The site on this START-like domain-containing protein posed a mixed chemical problem: a binder had to cover aromatic and aliphatic side chains while accommodating acidic loops and a helix bearing both kinds of charge.

Target sequence: MSAYKKFTLEYGFKTTPRLLYTAISTPEGLSRWFADMVMTEEDDIFTFKWEDSEQKARLTRFKENEFVQFTWLDDERGERFIEMHIQNEPVSSEVALIITDHSEDIDLDFSQRIWDAQVKKLQRLFNA

Starting minibinder, 81 residues: SKEKLKGLSPKEQLEVLLMRPAQYVILIDAAETPQEVLDAAEEFARWVRRNYEDDNPNGILQIAKVYAHAAKVIEELKAAQ

Here is the predicted structure of the unmutated complex.
Amino acid sequence: MSAYKKFTLEYGFKTTPRLLYTAISTPEGLSRWFADMVMTEEDDIFTFKWEDSEQKARLTRFKENEFVQFTWLDDERGERFIEMHIQNEPVSSEVALIITDHSEDIDLDFSQRIWDAQVKKLQRLFNA
Amino acid sequence: SKEKLKGLSPKEQLEVLLMRPAQYVILIDAAETPQEVLDAAEEFARWVRRNYEDDNPNGILQIAKVYAHAAKVIEELKAAQ
Repeated sequence: MSAYKKFTLEYGFKTTPRLLYTAISTPEGLSRWFADMVMTEEDDIFTFKWEDSEQKARLTRFKENEFVQFTWLDDERGERFIEMHIQNEPVSSEVALIITDHSEDIDLDFSQRIWDAQVKKLQRLFNA
Repeated sequence: SKEKLKGLSPKEQLEVLLMRPAQYVILIDAAETPQEVLDAAEEFARWVRRNYEDDNPNGILQIAKVYAHAAKVIEELKAAQ
């Protein structure tokens, strides 16, 4: 049985789905908030670098202006992915970013702290 | 904790030790006060000491690197006051 459990977080943005999608789907966009440097190989392998660490993921699923899903290459079972889904709010001009990630129960609060810090940086790009 | 890491190979334990400091750098960069920066750096140092032996060279190196980064951010925050 996997020790990792799925969880979701939701954040609000005052921007368009197109601009938010660019920020979550491109090396240039992701390098502004998610990692220190982001590079791609063969169109679907993303290398994320932080300090002395790097992590590789495959962009396994996506739909323009709606979502991306990255599956970590170092996960032999392929069960751990991150997904970022853009949802228009029908009654307002705001969009929601819904993040799906995986964590062991003991690390859940820490994982949320990390996402809060990263998303705060992303929100500042849109004056949120 | 140390029990979580005991099931990992030495290579896997090293990979965790290299990834975890990057996460604390993320927290440090998002901090709004010098005290928040210091608290995060000290939390990382405690995490290393709970999970690795006190004289582990890689643990010592990562603690030093995170504190060096924290010091830089503290100086930047104080200059912006």

The binder's second helix lay across target W50, F110 and I114. Around it, binder K4 formed salt bridges with target E104 and D107, E32 with target K120, E43 with target R113, and K65 with target D52. All structures and outcomes here were predicted by computation, not measured. Each mutant was built on, and compared with, the template, meaning the best design up to that point.

The M19I+Q23V mutant was predicted to bind far less strongly than the template. Binder M19 had rested against target W50, S53 and Q55, and Q23 against target F110 and I114. Shorter, β-branched side chains may have covered these patches poorly, but no reliable pose emerged to show it.

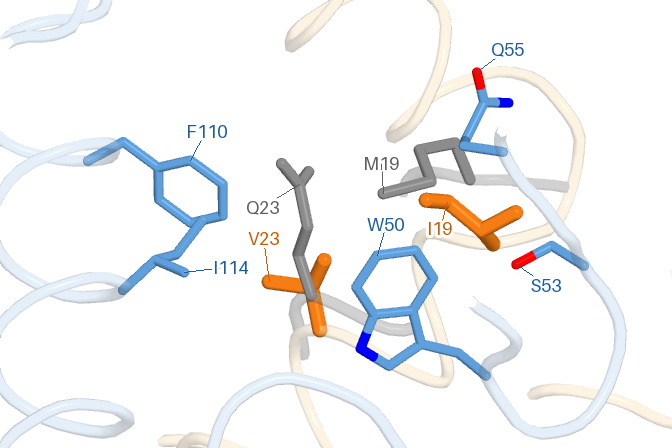
M19I+Q23V beside target W50, S53, Q55, F110 and I114, with old side chains gray, new ones orange and target residues blue. Only one of the repeated predictions is pictured each time, with dashes for its possible hydrogen bonds; the text follows the consensus of the predictions, so the two can differ.

The modelled effect of Q23R+A30D was greatly reduced engagement. Binder Q23 had covered target F110 and I114, while A30 touched target A117 and made a backbone hydrogen bond to K120. With both positions charged, the binder could not be placed confidently, and neither substitution could be singled out.

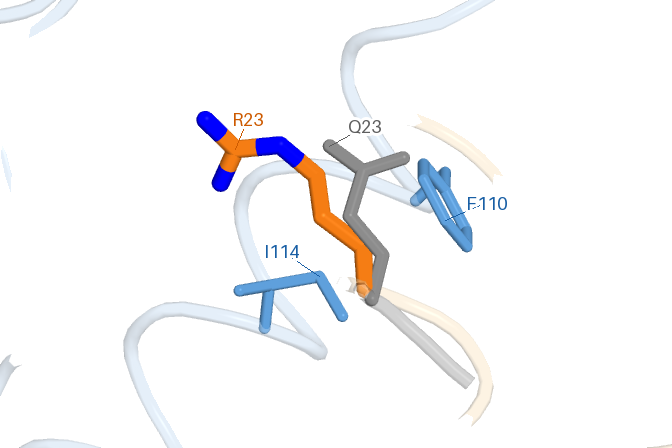
Q23R beside target F110 and I114.

With R20W+A30Q in place, predicted engagement was much worse, and the pose uncertain. Binder R20 had lain against target F110, and A30 against target A117. A rigid indole or a long glutamine may have been hard to accommodate.

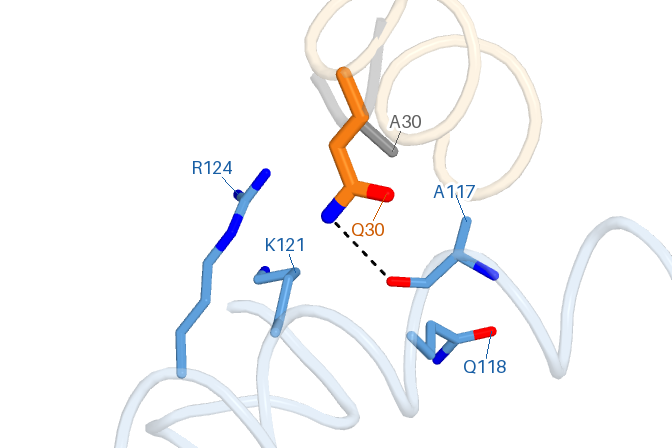
A30Q near target A117, Q118, K121 and R124.

Under K6A+M19L, predicted affinity went up, and this mutant became the template. Binder position 6 had no persistent target contact before or after. L19 only grazed target S53 and Q55, where methionine had packed against both and W50, so the contacts did not explain the gain.

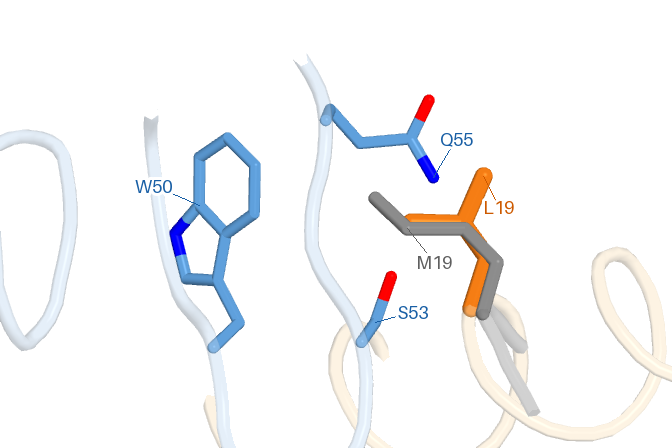
M19L beside target W50, S53 and Q55.

The L19Y+L27W mutant seemed, in the model, to bind far more weakly. Binder Y19 settled against target Q55. W27 kept leucine's contacts with target F110 and R113 but lost I114, and binder E43 lost its bridge to R113. The larger ring may have disturbed this part of the interface.

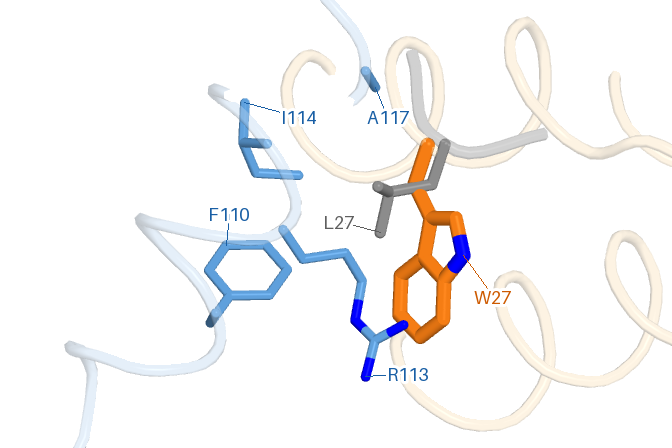
L27W among target F110, R113, I114 and A117.

K4R+V16I improved computed engagement and was carried forward. Binder R4 kept lysine's salt bridge with target E104 and also packed against it, plausibly helped by its broad guanidinium group. Neither side chain at binder position 16 held a target contact. Elsewhere, binder Q62 gained a hydrogen bond to target D52. The contribution of each substitution remained unresolved.

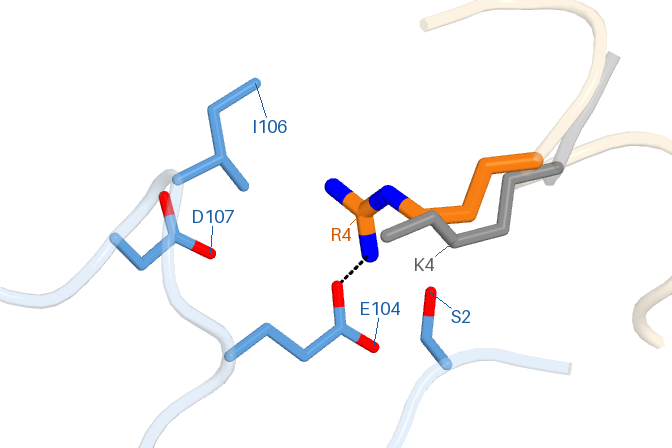
K4R near target S2, E104, I106 and D107.

With E15W+I26Y, the target was engaged far worse in the prediction. Binder W15 removed a negative charge near target D74 but scarcely reached that residue. Y26 retained target W50 and Q118, adding K121 and a hydrogen bond to the F34 backbone. However, binder V25, L27 and Q62 lost target E51, F110 and D52 respectively, suggesting that local gains had cost the wider fit.

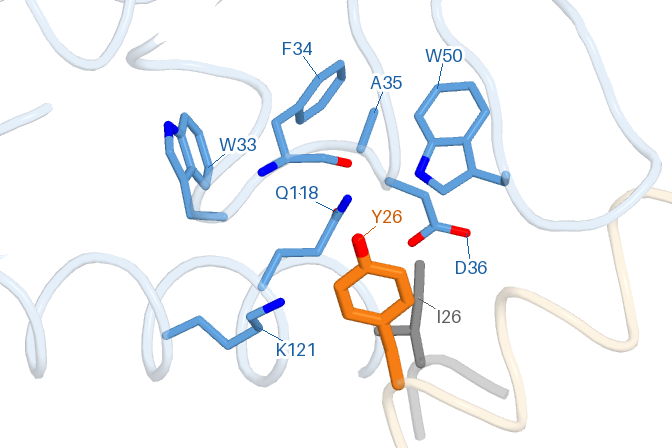
I26Y with target F34, W50, Q118, K121 and their neighbours.

Expected affinity fell sharply under V25L+E43L, which gave no dependable pose. Binder V25 had leaned on target E51, and E43 had paired with target R113. Leucine could not supply that salt bridge, although extra bulk at position 25 may also have mattered.

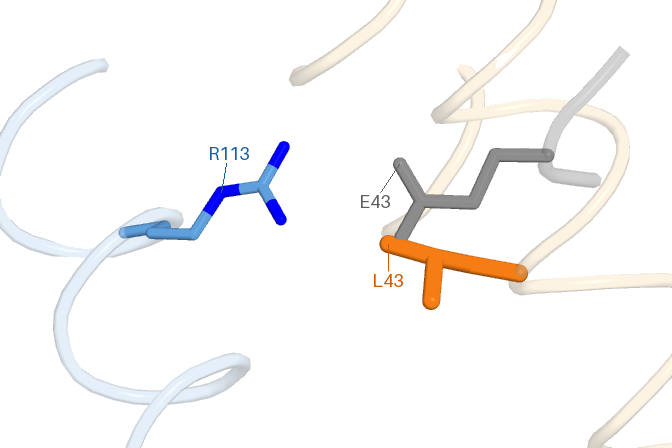
E43L beside target R113.

The R20Y+Q23Y mutant was predicted to bind much less strongly. Binder R20 had both bridged to target D107 and packed against F110, whereas Y20 merely brushed them. Y23 still covered target F110 and I114, but binder L18 and A22 lost target D52 and E51 respectively. An uncharged ring apparently could not do both of arginine's jobs.

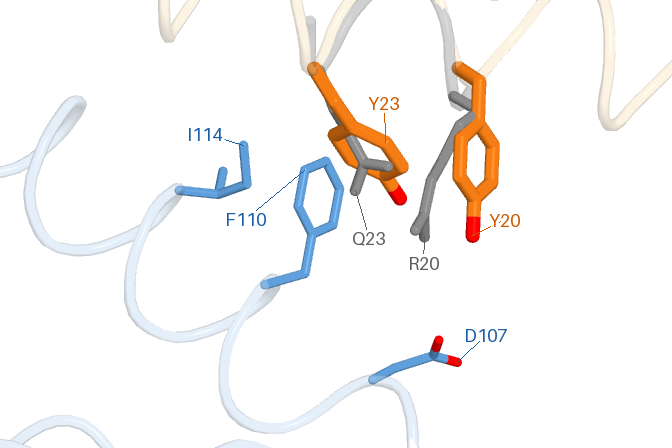
R20Y+Q23Y beside target D107, F110 and I114.

The computed effect of L19N+V25T was a large drop in engagement. Binder N19 replaced packing against target S53 with a hydrogen bond, and T25 let go of target E51. Binder L18 and A22 also lost contacts with that acidic loop. Polar groups are costly to strip of water, and the new bond may not have repaid that cost.

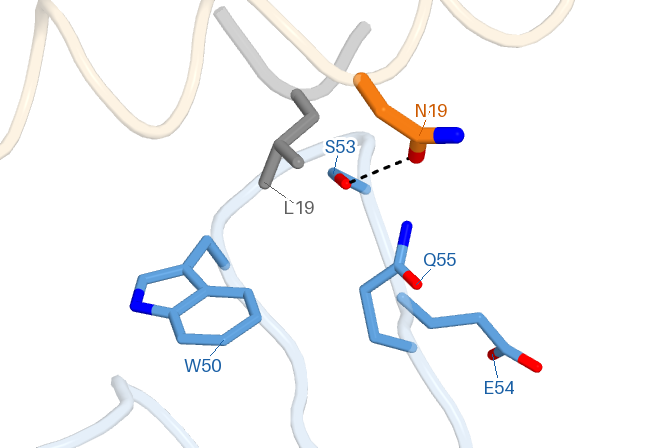
L19N near target W50, S53, E54 and Q55.

With L19W+A22I in place, modelled engagement was worse than the template's. Binder W19 reached target W50 and Q55 as well as S53, while I22 kept target W50 but lost E51. Binder L18 and V25 also parted from target D52 and E51, as though the added bulk held the helix off the loop.

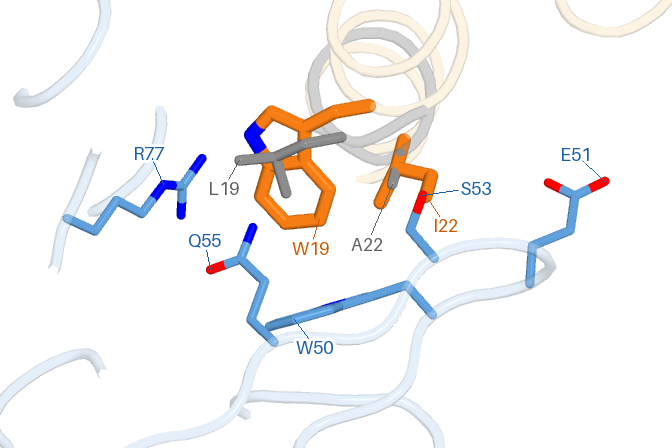
L19W+A22I near target W50, E51, S53, Q55 and R77.

Under L18M+A30T, predicted affinity went down. Binder T30 kept target A117 and added K121 and a backbone hydrogen bond to K120. Yet M18 only skimmed target D52 and S53, where leucine had packed, and binder L19 lost S53. Looser contact with the loop may have outweighed the additions.

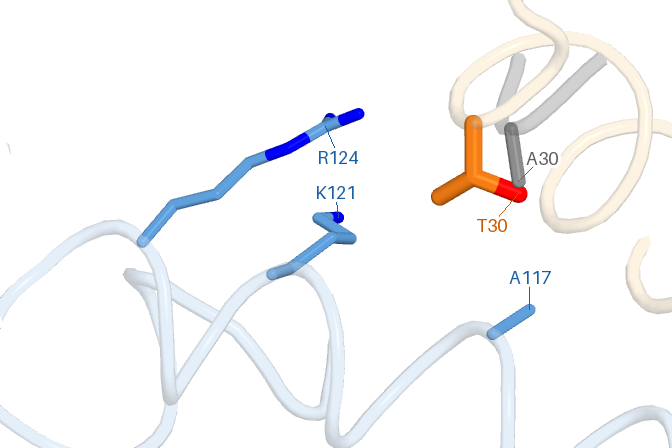
A30T near target A117, K121 and R124.

The A22H+V25N mutant appeared in the model to bind far less strongly. Both original side chains had packed against target E51; H22 now met only target W50, and N25 hardly reached E51. Binder I26 lost W50 too. Crowding by histidine, the loss of valine's nonpolar surface, or both could have been responsible.

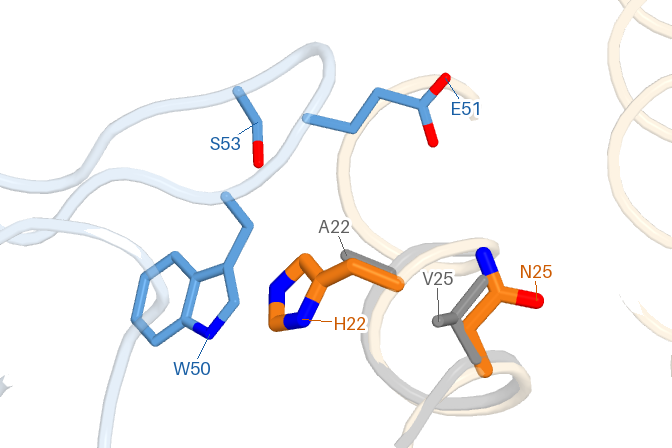
A22H+V25N beside target W50, E51 and S53.

Y24I+L27E greatly reduced predicted engagement and left the pose unresolved. Binder Y24 had met target F110, and L27 had nestled among target F110, R113 and I114. A carboxylate probably suited this largely nonpolar patch poorly despite the nearby arginine, though the binder had also lost an aromatic ring.

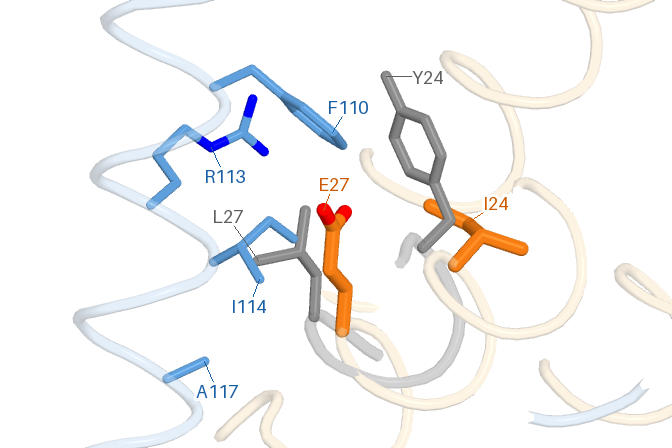
Y24I+L27E laid onto the template's pose, near target F110, R113, I114 and A117.

With L18K+Y24F, computed engagement was worse. Binder F24 preserved tyrosine's contact with target F110, but K18 left target D52 and only grazed S53. Binder L19 lost target S53, and Q62 its hydrogen bond to target D52. Lysine found no salt bridge on the acidic loop, suggesting that leucine's packing was more useful there.

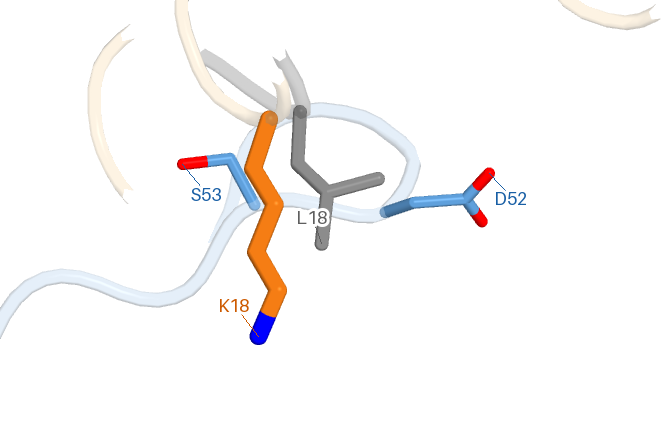
L18K beside target D52 and S53.

Under Y24M+L27D, expected affinity dropped steeply, with no trustworthy pose. This again removed the binder's ring beside target F110 and put an acid where L27 had met target F110, R113 and I114. Burying a charge was a plausible penalty, but it could not be separated from the change at position 24.

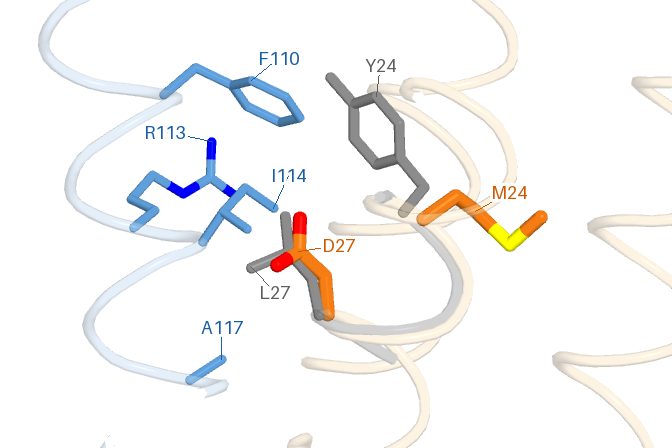
Y24M+L27D laid onto the template's pose, near target F110, R113, I114 and A117.

The P21A+A30D mutant was predicted to bind more strongly and became the template. Binder D30 kept contact with target A117 and gained a salt bridge to K120, although binder L19 lost target S53. Position 21 made no lasting target contact either way, but replacing proline may have steadied the binder's helix. The contrast with Q23R+A30D suggested that R23 had been the liability there, or that D30 needed other substitutions to be useful.

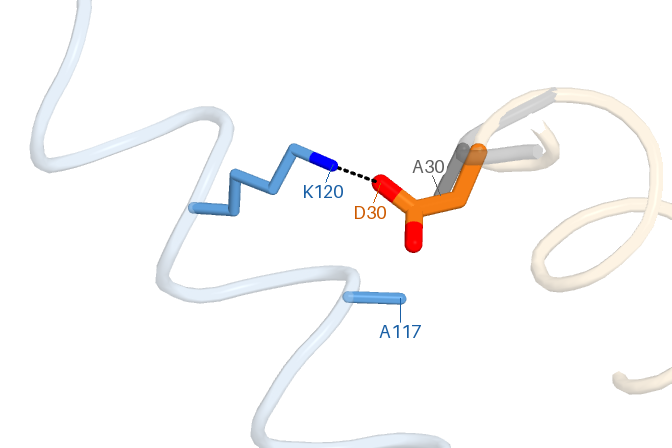
A30D beside target A117 and K120.

The modelled effect of R20N+Q62K was far weaker engagement, without a reliable pose. Binder R20 had held target D107 and F110, and Q62 had hydrogen-bonded to target D52. Short, neutral asparagine could not keep the salt bridge, and any attraction between the new lysine and D52 apparently did not compensate.

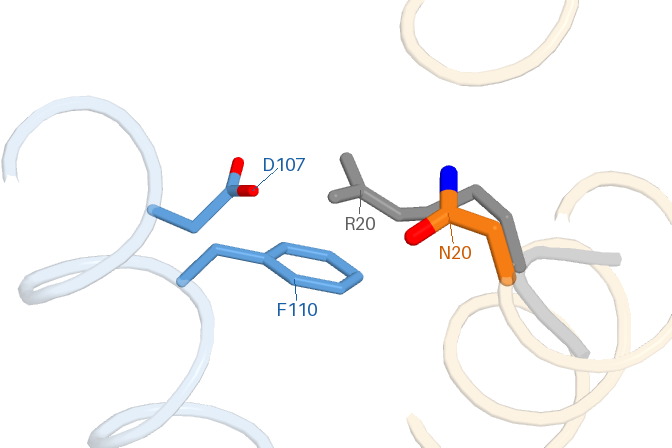
R20N laid onto the template's pose, beside target D107 and F110.

The best design carried K4R+K6A+V16I+M19L+P21A+A30D and was predicted to bind far better than the starting minibinder.

Final sequence: SKERLAGLSPKEQLEILLLRAAQYVILIDDAETPQEVLDAAEEFARWVRRNYEDDNPNGILQIAKVYAHAAKVIEELKAAQ

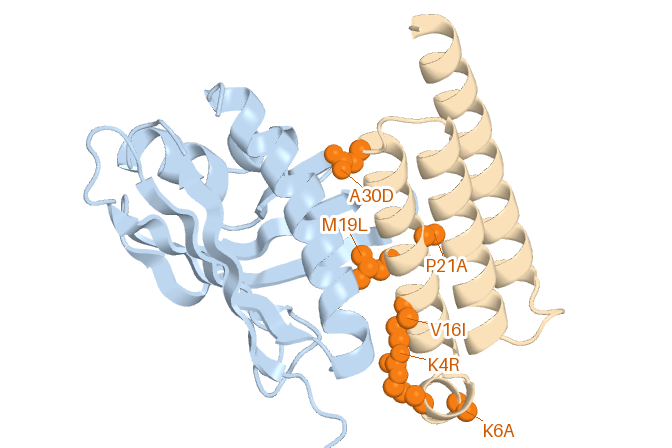
The final complex, with the target pale blue, the binder pale orange and side chains that differ from the start as orange spheres.

The predictions favored a closely fitting second helix as the core of the interface. Binder Q23, aromatic Y24 and aliphatic L27 covered the patch around target F110 and I114, with R20 providing both packing against F110 and a charge for target D107. Small A22 and aliphatic I26 suited target W50, while nonpolar L18 and V25 lay along the target's E51 to S53 stretch. Leucine was in the best-performing designs at binder position 19, despite making little contact.

Around that core, the predictions favored complementary polar groups: binder R4 for target E104, D30 and E32 for target K120, E43 for target R113, and Q62 and K65 for target D52. They disfavored mutants with acids at binder position 27, larger side chains at 22, 26 or 27, polar replacements at 18 or 25, or the loss of R20, Q23 or E43. Because substitutions came in pairs, these preferences remained inferences, but added contacts at one position repeatedly failed to help when packing was lost elsewhere along the helix.